# Shaping a nanobody against a bacterial PIN domain-containing protein

The target, a bacterial PIN domain-containing protein: MGKKYLIDSNCIIDFCNGKLPAPARELFFAIEQPVISVITQIEVLGFEIAERKEEKLLNDFISIATILPLNLPVALKTIEIKKRARIKLPDAVIAATALHVNSILLTRNVSDFKHIAGLKLQNPWDL

The starting nanobody (both chains are numbered sequentially): QVQLQESGGGLVQAGGSLRLSCAASGRTDSINVMGWFRQAPGKEREFVAAILLSLGFTYDADSVKGRFAISRDNAKNTVYLQMNSLKPEDTAVYYCAANRLLSLRNPNNPYNYWGQGTQVTVSS

A model of the two together, with the target as the first chain:
Amino acid sequence: MGKKYLIDSNCIIDFCNGKLPAPARELFFAIEQPVISVITQIEVLGFEIAERKEEKLLNDFISIATILPLNLPVALKTIEIKKRARIKLPDAVIAATALHVNSILLTRNVSDFKHIAGLKLQNPWDL
Amino acid sequence: QVQLQESGGGLVQAGGSLRLSCAASGRTDSINVMGWFRQAPGKEREFVAAILLSLGFTYDADSVKGRFAISRDNAKNTVYLQMNSLKPEDTAVYYCAANRLLSLRNPNNPYNYWGQGTQVTVSS
């Protein structure tokens, strides 16, 4: 039984742009089923993409990912997080989603999330 | 539907080289990764190497690192496995595989497309 990851927007974009270091790319290759928040879907696909090859890979990544909704359980966890931490709403939803499904949040911005109790974090640049 | 056609297998002496080819046809726009597995008699099918078609990133099994190299020709929907410094332990049926996902490491993934296999025999 392998570790479960929730992948944030910047990690997906950096993977698709070829900017991740080799250990991080290996982790992505080991992830058989990517899992993301609907917030991440919006952030990745809501960005205008200039290069066709990058656009195809981003779209394909999103199309095969399991997209977790902002449903009532996630919203309630988001409220709890917002009461206890100074955090932007999109990040609070992403953190609540990772907690809800007991996944490691794969993010470069560990400092934005480290105050959230119970949240497991992995910076792919520290692998 | 994706169809995969392997070629290039055969008999080679230890220390020799072979180049395998795999041409994809059909709904090739539905695949993101292509690569190779191998299966020796009495053993489980094992991962050899794969390439992410859009970006050209490659990854390979430790047992073949430095000896095998995977490459692509996207215009021909074809990937190649250059096998150098071959050893008798490399003797196996080599299967081309493809998937819509980012990973091709699990031979039991139900979404893997498979070729028919090509025999590689390395004699001492």
């Amino acid at each position: 039984m392998g570790k479960k990851y929730l992948i944030d927007s910047n990690c997906i974009i950096d993977f698709c742009n070829g900017k991740l270091p080799a250990p991080a790319r290996e982790l992505f290759f080991a992830i058989e089923q990517p899992v993301i928040s609907v917030i991440t879907q919006i952030e990745v696909l809501g960005f205008e993409i200039a290069e066709r090859k990058e656009e195809k890979l981003l779209n394909d990544f999103i199309s095969i990912a399991t997209i977790l909704p902002l449903n009532l359980p996630v919203a309630l966890k988001t409220i709890e997080i917002k009461k206890r931490a100074r955090i932007k709403l999109p990040d609070a939803v992403i953190a609540a989603t990772a907690l809800h499904v007991n996944s490691i949040l794969l993010t470069r911005n560990v400092s934005d999330f480290k105050h959230i109790a119970g949240l497991k974090l992995q910076n792919p640049w520290d692998l | 539907q994706v169809q995969l056609q392997e070629s290039g297998g055969g008999l080679v002496q230890a220390g020799g080289s072979l180049r395998l080819s795999c041409a994809a046809s059909g709904r090739t726009d539905s695949i993101n990764v292509m690569g190779w597995f191998r299966q020796a008699p009495g053993k489980e099918r094992e991962f050899v190497a794969a390439i992410l078609l859009s970006l050209g990133f490659t990854y390979d099994a430790d047992s073949v690192k430095g000896r095998f190299a995977i490459s692509r020709d996207n215009a021909k929907n074809t990937v190649y496995l250059q096998m150098n410094s071959l050893k008798p332990e490399d003797t196996a049926v080599y299967y081309c595989a493809a998937n819509r996902l980012l990973s091709l490491r699990n031979p039991n993934n139900p979404y893997n497309y498979w070729g028919q296999g090509t025999q590689v025999t390395v004699s001492s």

Every structure here is a prediction, and every binding outcome is computed from those models rather than measured.

## CDR2 beside target G18 and R25

What happens with F to G at position 57 of the nanobody? The variant is predicted to bind far worse than the starting design, our baseline. F57 rests against target G18 and R25, and with glycine in its place the nanobody has no reliable modelled position on the target. Glycine has no side chain to cover this surface and may also loosen the loop.

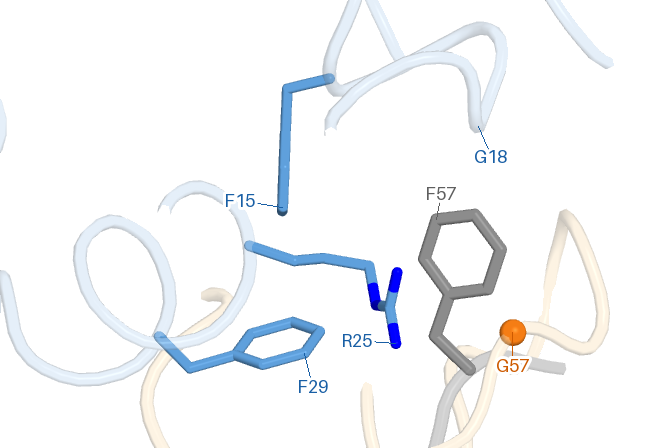
F to G at position 57 near target G18 and R25, with the old residue in gray, the new in orange and the target in blue. Here and below, any dashes link polar atoms that lie close in one sampled model; a bond that most other predictions lack is treated as absent in the text.

How about F to R at position 57? This is predicted to impair binding severely, again leaving no trustworthy complex. Arginine is large, but it would bring a positive charge close to target R25. Together, the two variants suggest that this spot suits a flat, uncharged ring, and F57 stays.

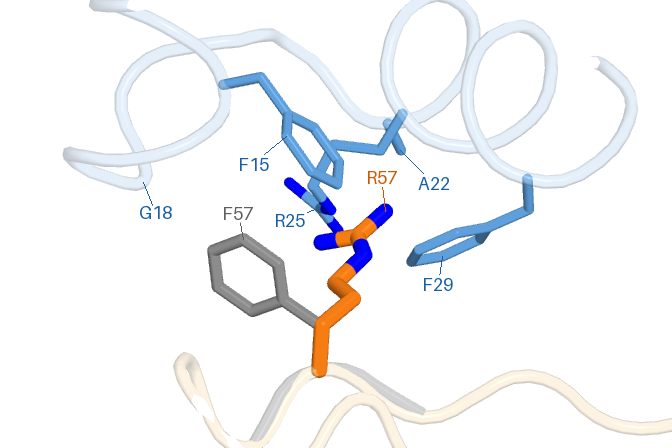
F to R at position 57, laid onto the baseline pose near target G18, A22 and R25.

## CDR3 against target F15 and F61

What does L to Y at position 102 do? It is predicted to improve binding and becomes the baseline. Leucine touches target F15 and F61. Tyrosine keeps those partners, reaches target F28, P34 and I64, and hydrogen bonds to the backbone of target I31. The ring probably fills this hydrophobic patch more fully while its hydroxyl finds a polar partner. Elsewhere, nanobody F47 and A50 settle against target F29.

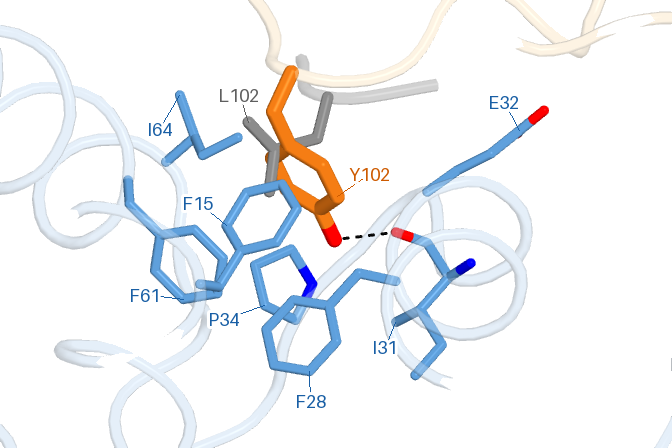
L to Y at position 102 among target F15, F28, I31, P34, F61 and I64.

## The CDR2 leucines

How does L to V at position 55 fare? It is predicted to bind worse, so leucine remains. L55 spans target C16, G18 and L57, whereas valine meets only G18. Valine is also hydrophobic, but it is a carbon shorter and apparently lacks the reach. Nanobody F47 and A50 also lose touch with target F29.

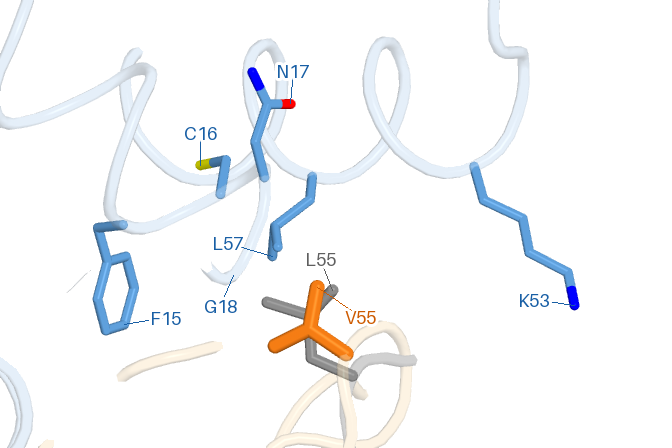
L to V at position 55 beside target C16, G18 and L57.

And L to W at position 52? The substitution is predicted to be very harmful and is dropped. L52 lies against target L57, while the tryptophan variant yields no dependable arrangement. Its double ring may be too bulky for the space.

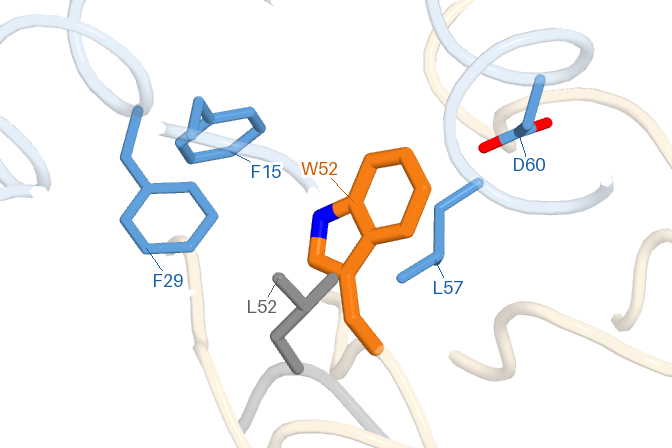
L to W at position 52 near target F15, F29, L57 and D60.

## CDR3 along target F29 and I64

What follows from R to Y at position 105? The variant is predicted to bind much worse, and arginine stays. R105 leans on target F29, but with tyrosine the complex is too uncertain to read. Arginine's flexibility may matter, as may its positive charge near target E26.

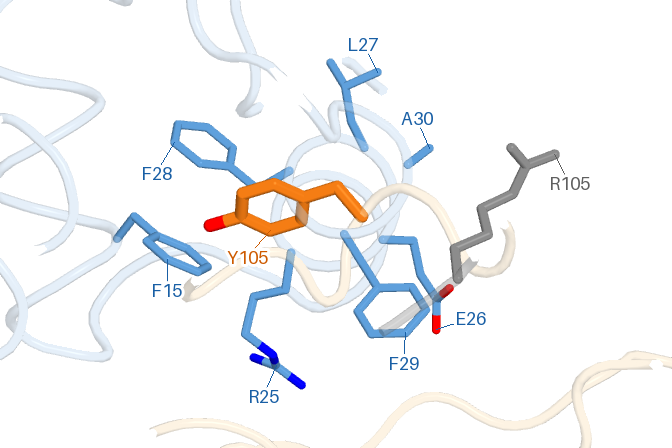
R to Y at position 105, overlaid on the baseline pose near target R25, E26 and F29.

Does S to I at position 103 change things? It is predicted to impair binding greatly, so serine is kept. S103 touches target F29 and hydrogen bonds to its backbone. Isoleucine contacts target F29 and E32, but the bond disappears, as does the packing of nanobody F47 and A50 against F29. Extra hydrophobic bulk seems a poor trade for a small, well-placed polar group.

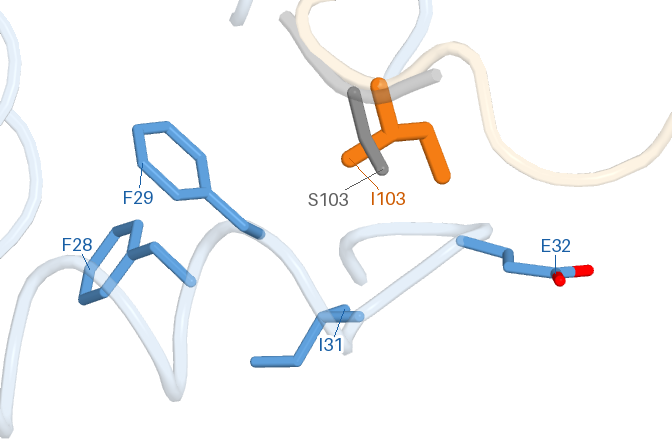
S to I at position 103 beside target F28, F29, I31 and E32.

What about L to Q at position 101? This variant is predicted to bind far worse and is set aside. L101 makes a hydrophobic contact with target I64, and the glutamine version cannot be placed with confidence. A polar amide is plausibly a poor partner for that nonpolar side chain.

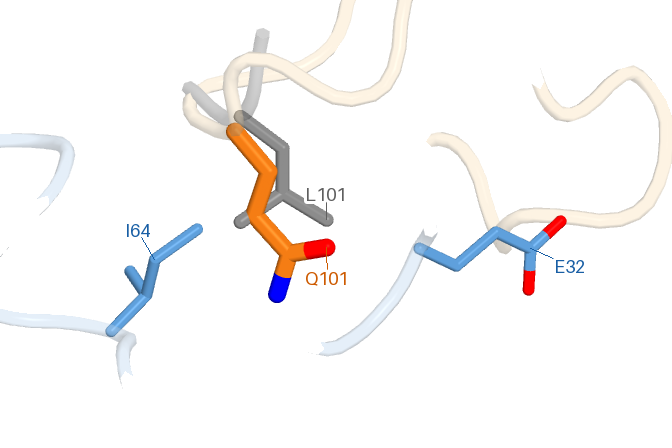
L to Q at position 101, laid onto the baseline pose near target E32 and I64.

## CDR1 at target K56 and D60

How does the nanobody take N to P at position 32? The substitution is predicted to be very harmful, leaving the baseline unchanged. N32 hydrogen bonds to target K56 and D60 and touches L57, whereas the variant gives no convincing complex. Proline lacks asparagine's amide and restricts the backbone, and either could be responsible.

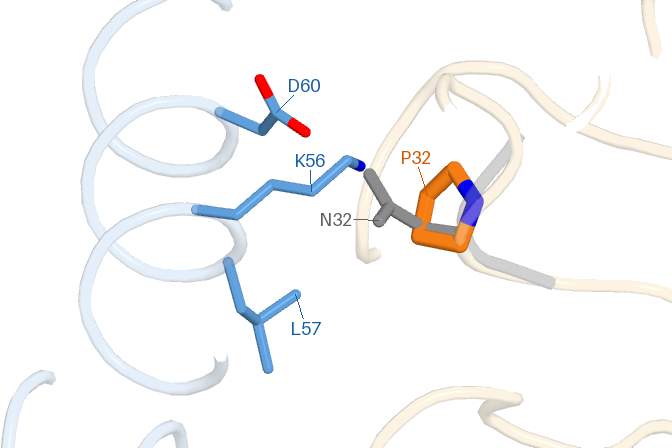
N to P at position 32, overlaid on the baseline pose beside target K56, L57 and D60.

## CDR2 around target F29 and F15

What comes of Y to F at position 59? The variant is predicted to bind better and becomes the baseline, carrying Y102 with it. Both rings lie against target R25, E26 and F29, so the hydroxyl appears dispensable and may be costly to bury. Nanobody L104 gains contact with target F29, while nanobody N32 loses its hydrogen bonds to target K56 and D60, which suggests those bonds are not essential.

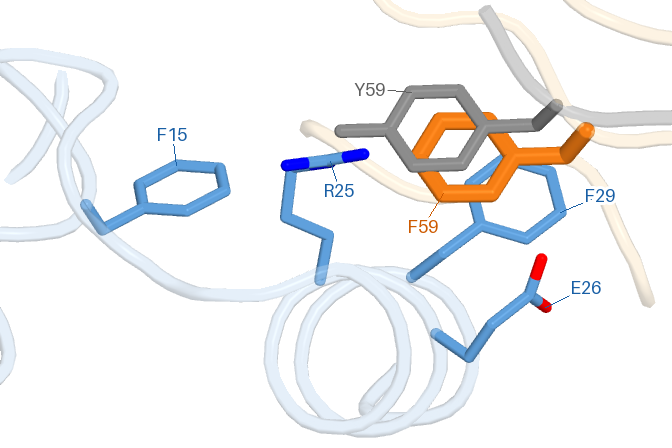
Y to F at position 59 beside target R25, E26 and F29.

What is the effect of L to F at position 52? It is predicted to impair binding sharply, and leucine stays. In this baseline L52 touches target F15. Phenylalanine keeps that contact and adds target F29, but nanobody Y102 loses its own contact with F15. As with tryptophan, crowding is a reasonable guess.

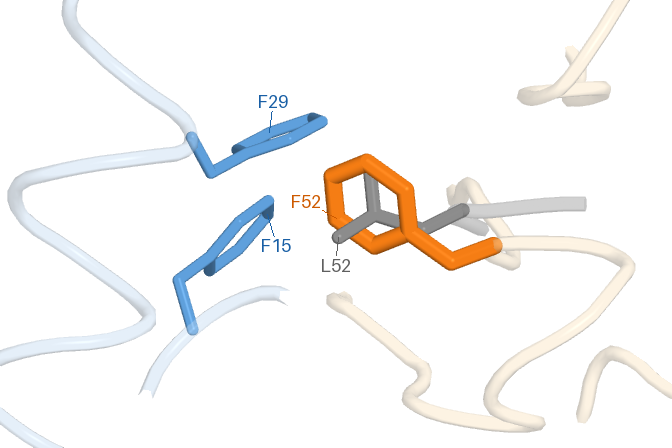
L to F at position 52 with target F15 and F29.

## CDR3 away from the contact surface

Does Y to N at position 111 matter? It is predicted to be helpful, and N111 joins Y102 and F59 in the baseline. Neither tyrosine nor asparagine here touches the target consistently. New contacts appear elsewhere: nanobody L55 with target L57, nanobody F57 with target F15, and nanobody L101 with target Q33. The effect may come through the shape of CDR3, though the contacts do not show how.

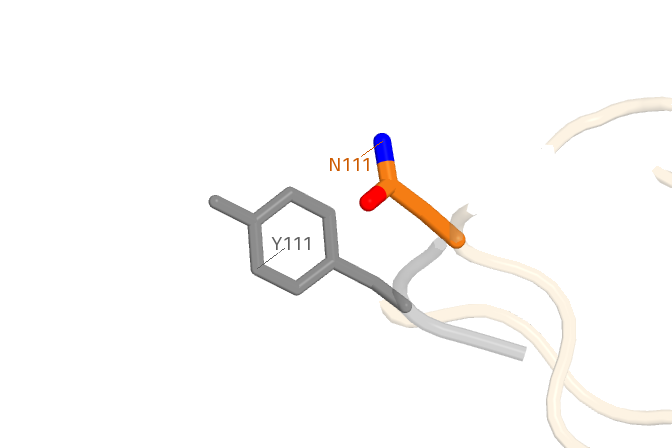
Y to N at position 111, with no target residue close enough to draw.

## CDR2 near target F15 and C16

How does L to F at position 52 behave with N111 in place? It is again predicted to bind far worse and is discarded. The ring adds target F29 to leucine's contact with F15, and this time nanobody F57 loses touch with F15. In both backgrounds a neighbor gives up that target residue, which supports the crowding interpretation.

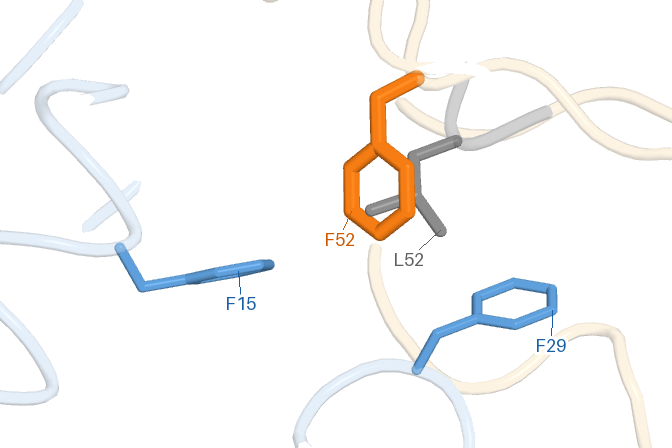
L to F at position 52 in the N111 background, near target F15 and F29.

What happens with L to Y at position 55? The substitution is predicted to be very harmful, so L55 remains. Leucine now sits against target F15, C16 and L57. Tyrosine instead meets target N17, G18 and K53, hydrogen bonding to the N17 backbone, and nanobody Y102 shifts its contacts too. The new bond apparently cannot repay the lost hydrophobic fit. With valine seemingly too short and tyrosine too large, leucine looks well matched.

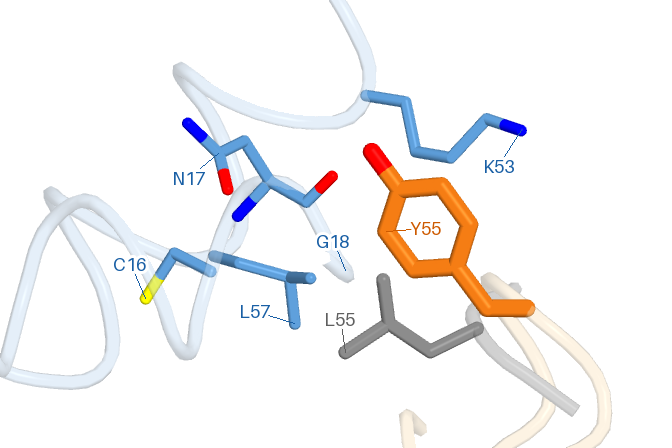
L to Y at position 55, with the old nanobody laid onto the new pose near target C16, N17, G18, K53 and L57.

## The CDR1 loop

And I to L at position 31 of the nanobody? This is predicted to be harmless, with binding about the same, and the baseline keeps isoleucine. Neither side chain makes lasting contact with the target, so exchanging such similar residues probably disturbs little.

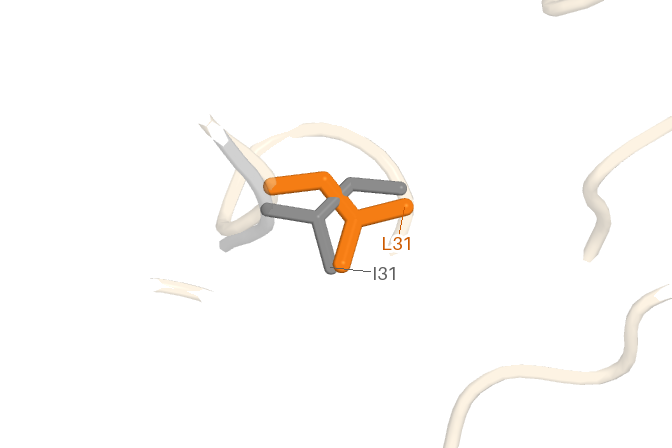
I to L at nanobody position 31, with no target residue near enough to show.

## CDR2 over target R25 and E26

How does F to M at position 59 fare? The variant is predicted to bind much worse, so F59 stays. Methionine still touches target E26 and F29 but loses R25. Nanobody L55 and F57 also come away from target F15, and new CDR1 hydrogen bonds to target K56 do not appear to compensate. A rigid ring probably covers this stretch of helix better than a flexible chain.

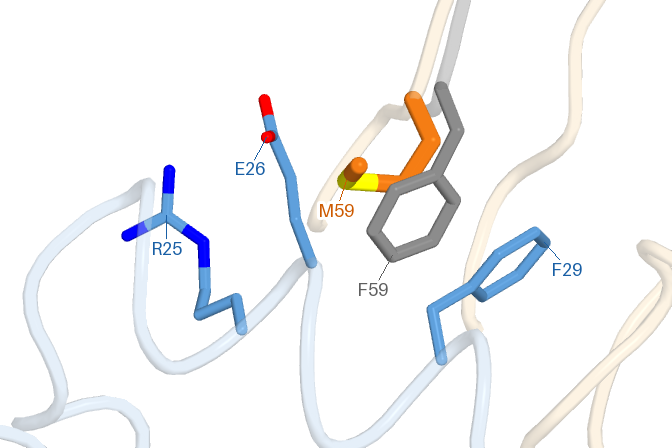
F to M at position 59 beside target R25, E26 and F29.

## The whole interface

The best design combines L to Y at position 102, Y to F at position 59 and Y to N at position 111. It is predicted to bind far better than the start, with a confidently modelled interface.

Its sequence: QVQLQESGGGLVQAGGSLRLSCAASGRTDSINVMGWFRQAPGKEREFVAAILLSLGFTFDADSVKGRFAISRDNAKNTVYLQMNSLKPEDTAVYYCAANRLYSLRNPNNPNNYWGQGTQVTVSS

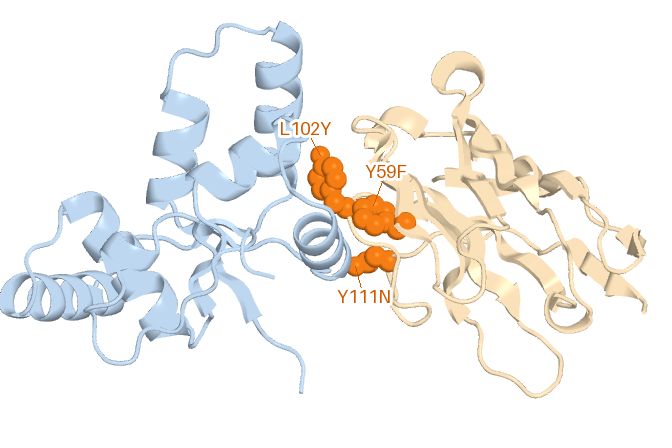
The final complex, with the target in pale blue, the nanobody in pale orange and the side chains that differ from the start as orange spheres.

The predictions favor closely fitted hydrophobic cover around target F15 and F29. In CDR2, that means leucines at 52 and 55, an aromatic ring at 57, and phenylalanine at 59 across target R25, E26 and F29. In CDR3, they favor leucine at 101 against target I64 and tyrosine at 102 against target F15, F61 and I64. Nanobody F47, A50 and L104 help surround target F29.

The preferred polar contacts border this patch: nanobody S103 bonds to the backbone of target F29, nanobody R105 forms a salt bridge with target E26, and nanobody N106, never varied, bonds to target E32. Away from the interface, asparagine is favored over tyrosine at nanobody position 111.

The predictions argue against aromatic rings at nanobody positions 52, 55 and 105, shortening 55, removing the rings at 57 or 59, glutamine at 101, isoleucine at 103 and proline at 32. They also favor judging a new contact by what it displaces, since several variants gain one and are still predicted to bind far worse.